The target was a site-specific integrase from Pseudomonadota.

Target sequence: MWSTRETAFNRETLASIDLIIFLMLTGARLGEARSLTWDRVNLEEAWWHIPDPKNHNPVYLPLSIQAIDLLKARPRTDDSPFVFASWSKSGHIIDPRDSLKRMSEVAGTPITAHDLRRTFTTIGVAHCGIDLNKVELLTNHVPKGVTAIHYLETTHLQYLRPEVQQVADWINKSKS

Starting minibinder sequence: MRSRDVELTRADVEEVFARLAERGRRRPEWRSGRAKSLARLASEVLDLSDALDAVVERARRRR

Predicted complex (target, then binder):
Amino acid sequence: MWSTRETAFNRETLASIDLIIFLMLTGARLGEARSLTWDRVNLEEAWWHIPDPKNHNPVYLPLSIQAIDLLKARPRTDDSPFVFASWSKSGHIIDPRDSLKRMSEVAGTPITAHDLRRTFTTIGVAHCGIDLNKVELLTNHVPKGVTAIHYLETTHLQYLRPEVQQVADWINKSKS
Amino acid sequence: MRSRDVELTRADVEEVFARLAERGRRRPEWRSGRAKSLARLASEVLDLSDALDAVVERARRRR
Repeated sequence: MWSTRETAFNRETLASIDLIIFLMLTGARLGEARSLTWDRVNLEEAWWHIPDPKNHNPVYLPLSIQAIDLLKARPRTDDSPFVFASWSKSGHIIDPRDSLKRMSEVAGTPITAHDLRRTFTTIGVAHCGIDLNKVELLTNHVPKGVTAIHYLETTHLQYLRPEVQQVADWINKSKS
Repeated sequence: MRSRDVELTRADVEEVFARLAERGRRRPEWRSGRAKSLARLASEVLDLSDALDAVVERARRRR
């Protein structure tokens, strides 16, 4: 699959586009999503796992139908464990900078990966009516002072799948 | 959903962004101020996804 520089470049561009879509659908931080491996995804049960986020607890996050379809469509590279595999030294997309630049030119304004995450939050709260606390959990903002009883409710977020699905459905509907 | 396990050429990649630009020109309601930028961003991400799917399907038919 990585037999030529041109082939690697085209696959890297494809992966960066898919990463951008994934960030919008999930509200994830770039640094958390870019290194996702297939062993941390469960497509049947509709979740993904961030095992060691830098300032946050490990967390299981729900996947919308649209996010599942995106992940199912990802090309599988035989020798790579990464969902967003690339030619880079790390083996995964580092920064979808070139694709974001192309999108920014079309939009007429700079677009960053953080803008995708902020848009997820705004859609959830302002357009879907989702409780801000739930959106903050989905975007990996863990409340301080969590007790052992509340740990599962703040780290195992599969029960918030309806909320992630509302956001994905709203995004799909905004096209019409 | 169709598998994206297909080899794309550089021309295919450029066609994705050409399709995105064309669809952006067809959304005049998104040209006004910063207050509409988030809904525009959501629409642009979907346009990108649609453009990619169309290009992948065309490339798949070439095989």

All structures and outcomes here came from computed predictions, not from measurements.

## Variant 1: Phe17→Trp

Phe17, in the binder's first helix, lay against target Ile17, Ser99 and Arg102. What Phe17→Trp produced was much tighter predicted binding, and the variant became the template. Tryptophan kept the same partners, and its larger ring probably covered them more fully. Binder Arg10 also gained a backbone hydrogen bond to target Glu6.

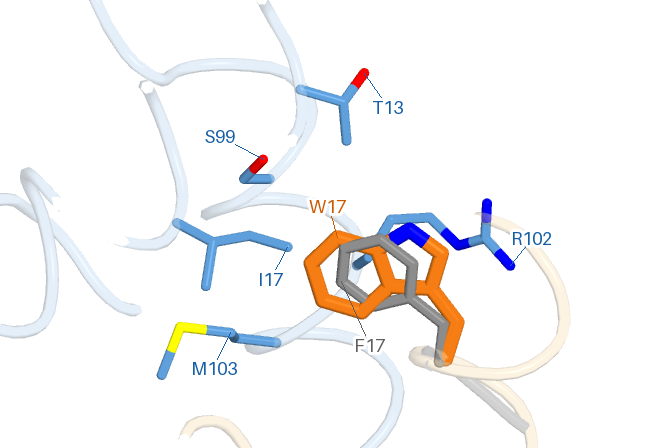
Phe17→Trp beside target Ile17, Ser99 and Arg102, with the old side chain gray, the new one orange and target residues blue. Each close-up shows one of several predicted models, with close polar atoms joined by dashes; the text goes by what most predictions agree on, which may be fewer bonds.

## Variant 2: Ser3→Ile + Ser43→Asn

Ser3, in the binder's opening loop, brushed target Ala73, Arg74 and Pro75, while Ser43, in its second helix, grazed target Ser174. When the binder took on both edits, the predicted result was weaker binding. Ile3 rested on target Ala73 and Asn43 hydrogen-bonded to target Ser174, contacts that did not explain the decline.

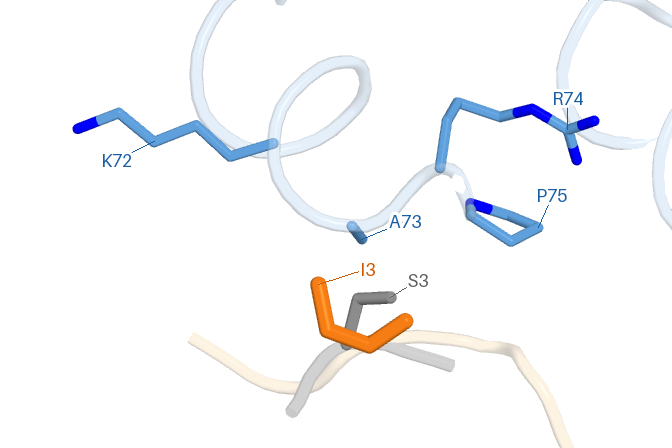
Ser3→Ile near target Ala73, Arg74 and Pro75.

## Variant 3: Arg10→Lys + Leu48→Val

Binder Arg10, in the first helix, had a backbone hydrogen bond to target Glu6, and binder Leu48, in the second, contacted target Ile17 and Met103. The predicted binding outlook for this pair was strongly negative. Lys10 lost the bond, and binder Leu41 lost target Leu116. Val48 kept its partners but, being shorter, may have filled the hydrophobic space less well. Neither edit was tested alone.

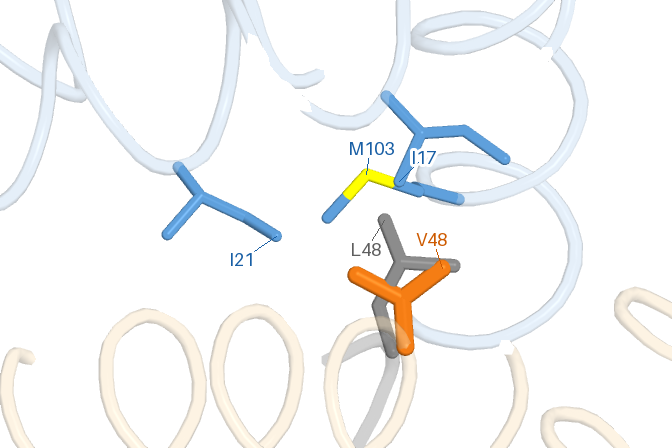
Leu48→Val with target Ile17, Ile21 and Met103.

## Variant 4: Leu20→His

Leu20, in the binder's first helix, sat on target Met103 and Val106. With histidine introduced, the model showed far looser binding. His20 retained only target Val106, which binder Glu44 lost, and a few contacts appeared elsewhere. A polar ring probably suited this greasy patch poorly.

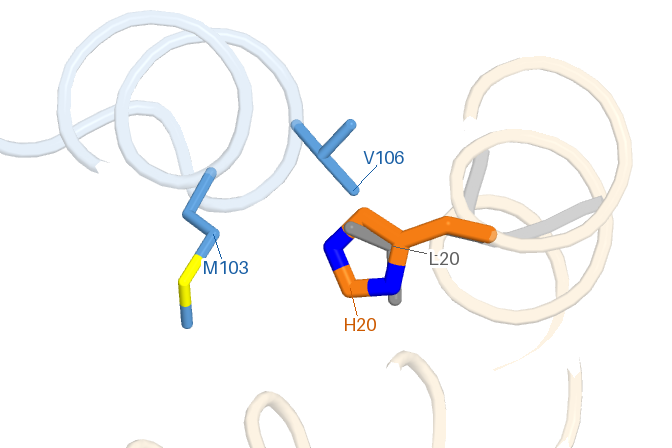
Leu20→His beside target Met103 and Val106.

## Variant 5: Val13→Thr

Val13, in the binder's first helix, touched target Asn10 and Thr13. As for Val13→Thr, predicted binding was essentially unaffected, and the template stood. Threonine kept both contacts, probably because it closely matches valine in size and branching.

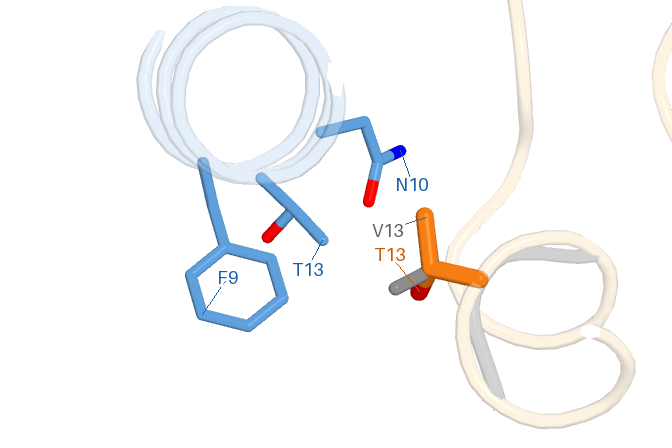
Val13→Thr with target Phe9, Asn10 and Thr13.

## Variant 6: Leu8→Tyr + Arg10→Tyr

Binder Leu8, in the opening loop, and Arg10 made backbone hydrogen bonds to target Asn10 and Glu6, respectively. What the two tyrosines produced was much weaker predicted binding. Both bonds survived, while Tyr8 added packing against target Asn10 and Leu14, and Tyr10 against target Glu6 and Phe9. These contacts did not account for the loss, although both variants that replaced binder Arg10 fared poorly.

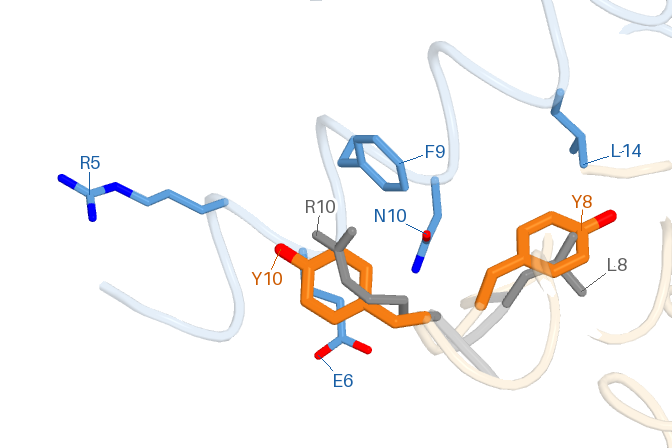
Leu8→Tyr + Arg10→Tyr near target Glu6, Phe9, Asn10 and Leu14.

## Variant 7: Ser3→Tyr

Binder Ser3 only skimmed target Ala73, Arg74 and Pro75. When the binder took on Ser3→Tyr, the computed result was no real change in binding. Tyr3 hydrogen-bonded to target Asp18 and leaned on target Ala73, while binder Leu8 replaced binder Leu52 against target Leu14. A new bond on a presumably flexible loop may have been worth little.

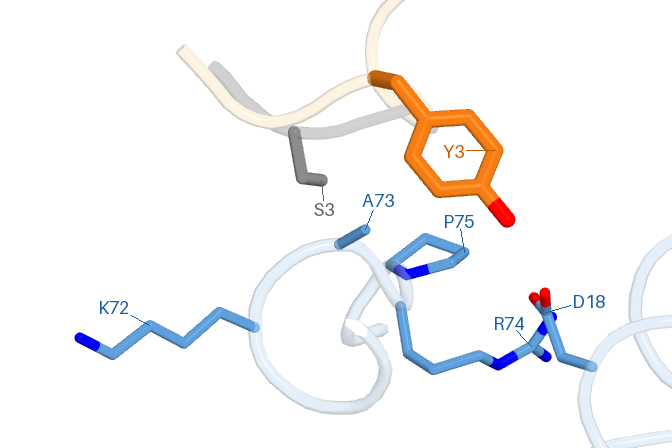
Ser3→Tyr near target Asp18, Ala73 and Pro75.

## Variant 8: Val13→Phe + Ser49→Glu

Binder Val13 contacted target Asn10 and Thr13, and Ser49, in the binder's second helix, contacted target Ile21. The predicted binding outlook was positive, and both edits joined Trp17 in the template. Phe13 extended its reach to target Leu14 and Ile17, Glu49 stayed on target Ile21, and binder Arg10 lost its bond to target Glu6. The added hydrophobic coverage was a plausible cause, but neither edit was isolated.

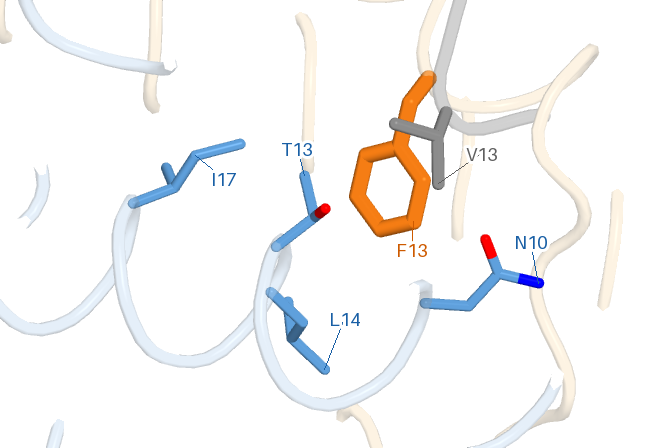
Val13→Phe with target Asn10, Thr13, Leu14 and Ile17.

## Variant 9: Arg40→Met + Val55→Ile

Neither Arg40 nor Val55, both in the binder's second helix, held a stable target contact in the template. With these edits introduced, the model showed steady binding. The replacements also stayed clear of the target, which probably explained the tolerance. Binder Arg10 gained a salt bridge to target Glu6 without evident benefit.

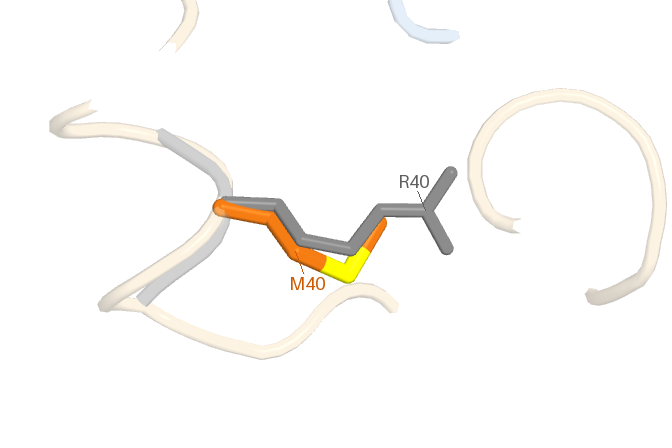
Arg40→Met, with no target residue close enough to be drawn.

## Variant 10: Arg34→Leu

Arg34, in the binder's second helix, had no persistent target contact. In the case of Arg34→Leu, predicted binding suffered severely. The variant could not be placed reliably on the target, so contacts offered no explanation. Arginine may have supported the binder's fold or contributed a useful longer-range charge.

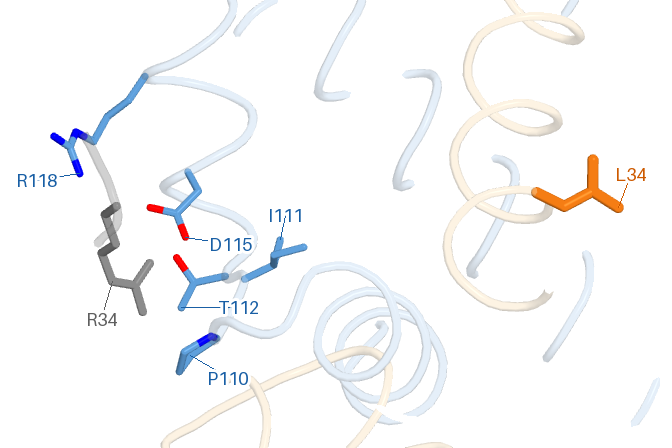
Arg34→Leu, laid onto the template's pose, near target Ile111, Asp115 and Arg118.

## Variant 11: Ser3→Gly + Arg58→Glu

Binder Ser3 lightly touched target Ala73, and Arg58, late in the binder's second helix, had no lasting partner on the target. What these edits produced was weaker predicted binding. Their own contacts were unchanged. Elsewhere, binder Leu20 lost target Met103 and binder Glu44 lost target Val106, while two polar interactions formed. Added loop flexibility or the charge reversal could have been responsible.

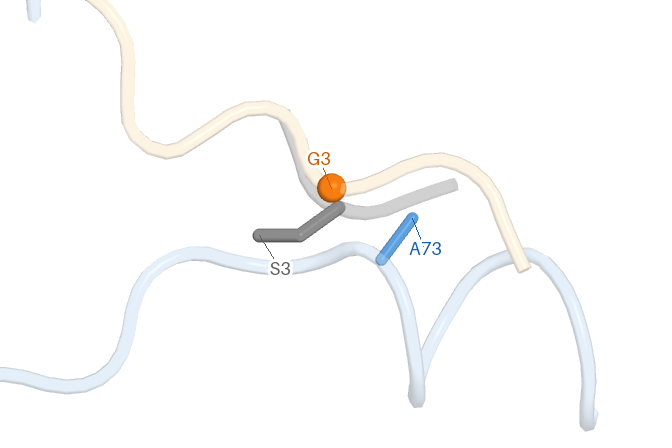
Ser3→Gly beside target Ala73.

## Variant 12: Phe13→His

Binder Phe13 covered target Asn10, Thr13, Leu14 and Ile17. When the binder took on Phe13→His, the predicted result was a large loss of binding. No dependable binding arrangement emerged. Since small, polar threonine had matched valine here in the earlier template, the likely difficulty was a polar ring long enough to reach the hydrophobic target Leu14 and Ile17.

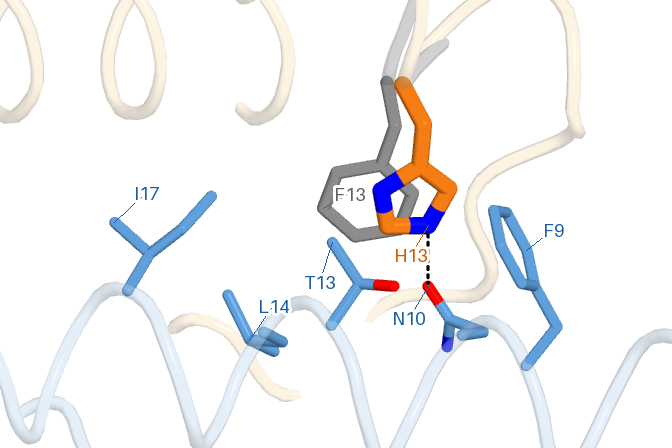
Phe13→His with target Asn10, Thr13, Leu14 and Ile17.

## Variant 13: Thr9→Ser + Leu38→Pro

Thr9, in the binder's opening loop, grazed target Asn10, and Leu38, in its second helix, lay loosely by target Asp115, Arg118, Thr119 and Thr122. The predicted binding outlook was neutral. Ser9 met target Trp2, and Pro38 settled on target Thr122 and Ile123. Proline usually strains a helix, but here the gains and losses of contact, including the loss of binder Leu20 from target Met103, may have balanced.

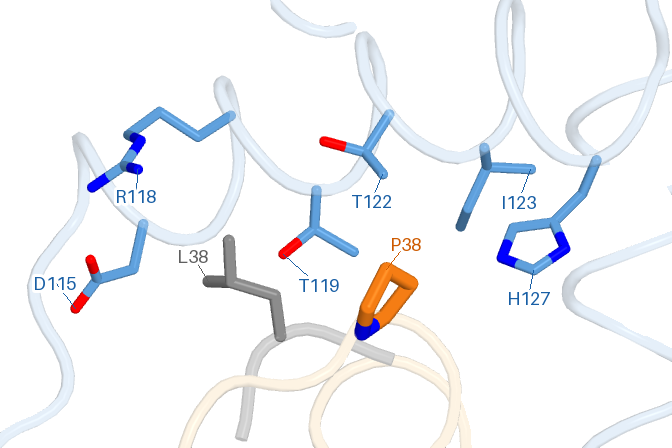
Leu38→Pro near target Thr119, Thr122 and Ile123.

## Variant 14: Met1→Asp

Met1, at the tip of the binder's opening loop, rested on target Asp69 and Ala73. With aspartate introduced, the model showed about the same binding. Asp1 held no stable contact, suggesting that the terminal packing had contributed little.

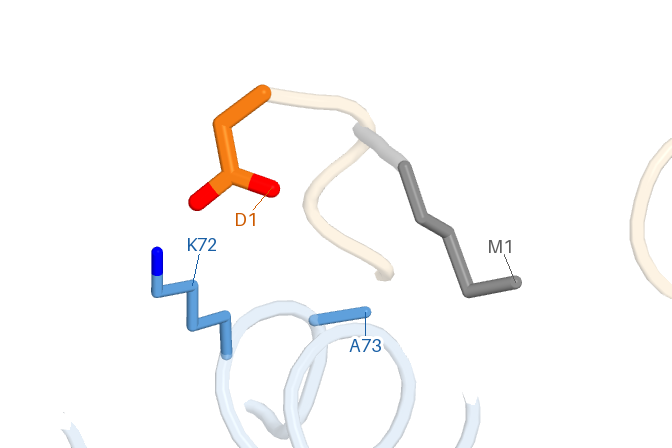
Met1→Asp, with the old binder laid onto the new pose, near target Lys72 and Ala73.

## Variant 15: Ser43→Glu + Leu46→Met

In the binder's second helix, Ser43 brushed target Ser174, and Leu46 lay against target Ile171, Asn172 and Lys175. For this pair, predicted binding was little affected. Glu43 contacted target Ser174, Met46 kept target Ile171 and Lys175, and binder Glu49 gained a salt bridge to that lysine. Methionine probably preserved enough of leucine's hydrophobic packing.

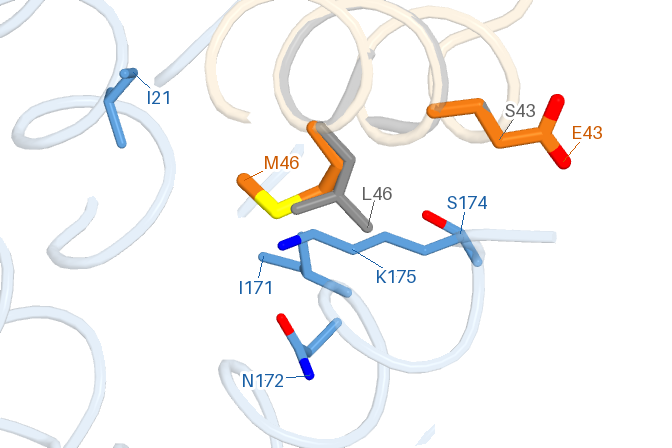
Ser43→Glu + Leu46→Met with target Ile171, Asn172, Ser174 and Lys175.

## Variant 16: Ala21→Arg + Glu44→Leu

Ala21, in the binder's first helix, just reached target Val106, while Glu44, in its second, contacted target Met103 and Val106. What the edits produced was essentially unaltered predicted binding. Leu44 kept both partners. Arg21 packed against target Val106 but approached the like-charged target Arg102, so repulsion may have offset any hydrophobic gain.

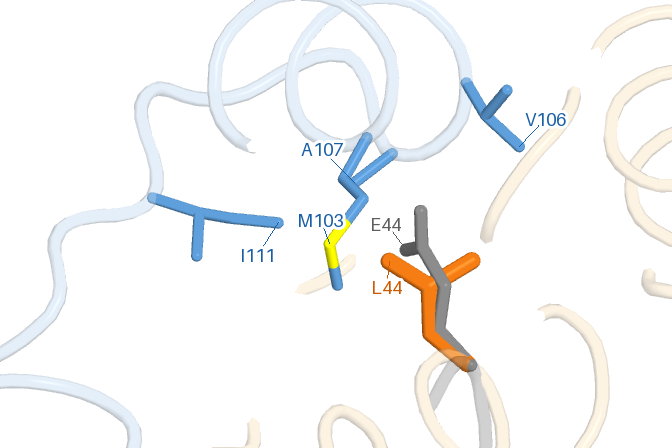
Glu44→Leu beside target Met103, Val106 and Ala107.

## Variant 17: Met1→Leu + Val45→Arg

Binder Met1 touched target Asp69 and Ala73, and Val45, in the binder's second helix, sat on target Ile21 and Met24. When the binder took on both edits, the predicted result was a severe loss of binding. The model found no convincing placement. Because position 1 had tolerated aspartate, the likelier cause was a long, charged arginine on a hydrophobic surface, though that edit was not isolated.

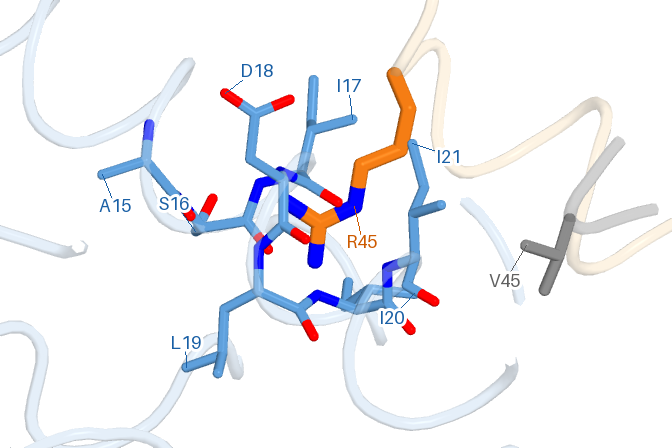
Val45→Arg, laid onto the template's pose, near target Ile17, Ile20 and Ile21.

## Variant 18: Asp5→Met + Ala39→His

Asp5, in the binder's opening loop, contacted target Pro75, while Ala39, in its second helix, had no regular target partner. The predicted binding outlook was strongly negative. Met5 stayed on target Pro75, and His39 hydrogen-bonded to target His127 and packed against it and target Trp170. However, binder Leu8 lost its backbone bond to target Asn10, and binder Glu44 lost target Val106. Either edit may have shifted the binder's seating.

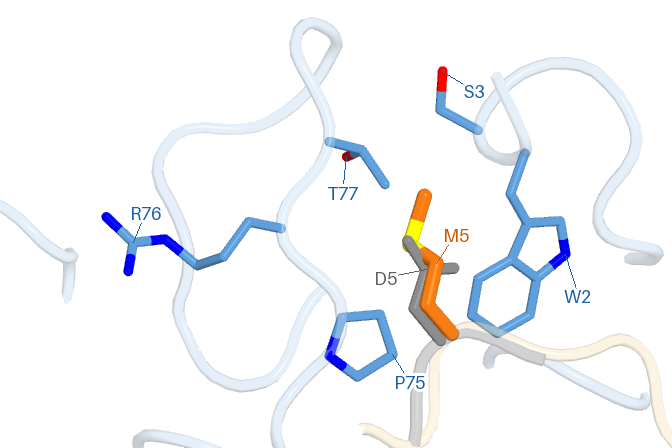
Asp5→Met near target Trp2, Pro75 and Arg76.

## Final design and target preferences

The best design was variant 8, carrying Val13→Phe + Phe17→Trp + Ser49→Glu. Its modelled interface was confident, and it was predicted to bind far better than the starting design.

Final sequence: MRSRDVELTRADFEEVWARLAERGRRRPEWRSGRAKSLARLASEVLDLEDALDAVVERARRRR

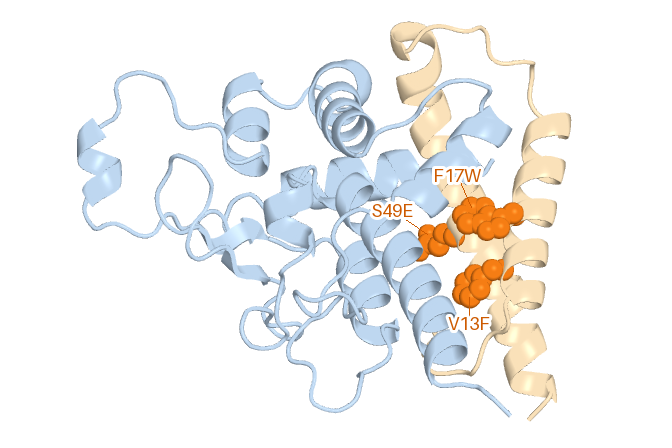
The final complex, with the target pale blue, the binder pale orange and side chains that differ from the start as orange spheres.

The predictions favored broad hydrophobic coverage of target Leu14, Ile17, Ile21, Met24, Met103 and Val106. The binder's first helix did best with tryptophan at 17, the one isolated improvement, phenylalanine at 13 and leucine at 20. Its second helix supplied Leu41, Val45, Leu48 and a hydrophobic residue at 46, although these were untested or changed only in pairs. The final model also held salt bridges from binder Arg4, Glu14 and Asp50 to target Asp18, Arg102 and Lys175, respectively, none tested directly.

The predictions disfavored histidine at binder positions 13 and 20 and leucine in place of Arg34. Less certainly, they argued against charge at 45, shortening Leu48, replacing Arg10, and combining Met5 with His39. Binder positions 1, 40 and 55 tolerated the changes made in neutral variants, and extra contacts around the edge of the interface did not by themselves improve predicted binding.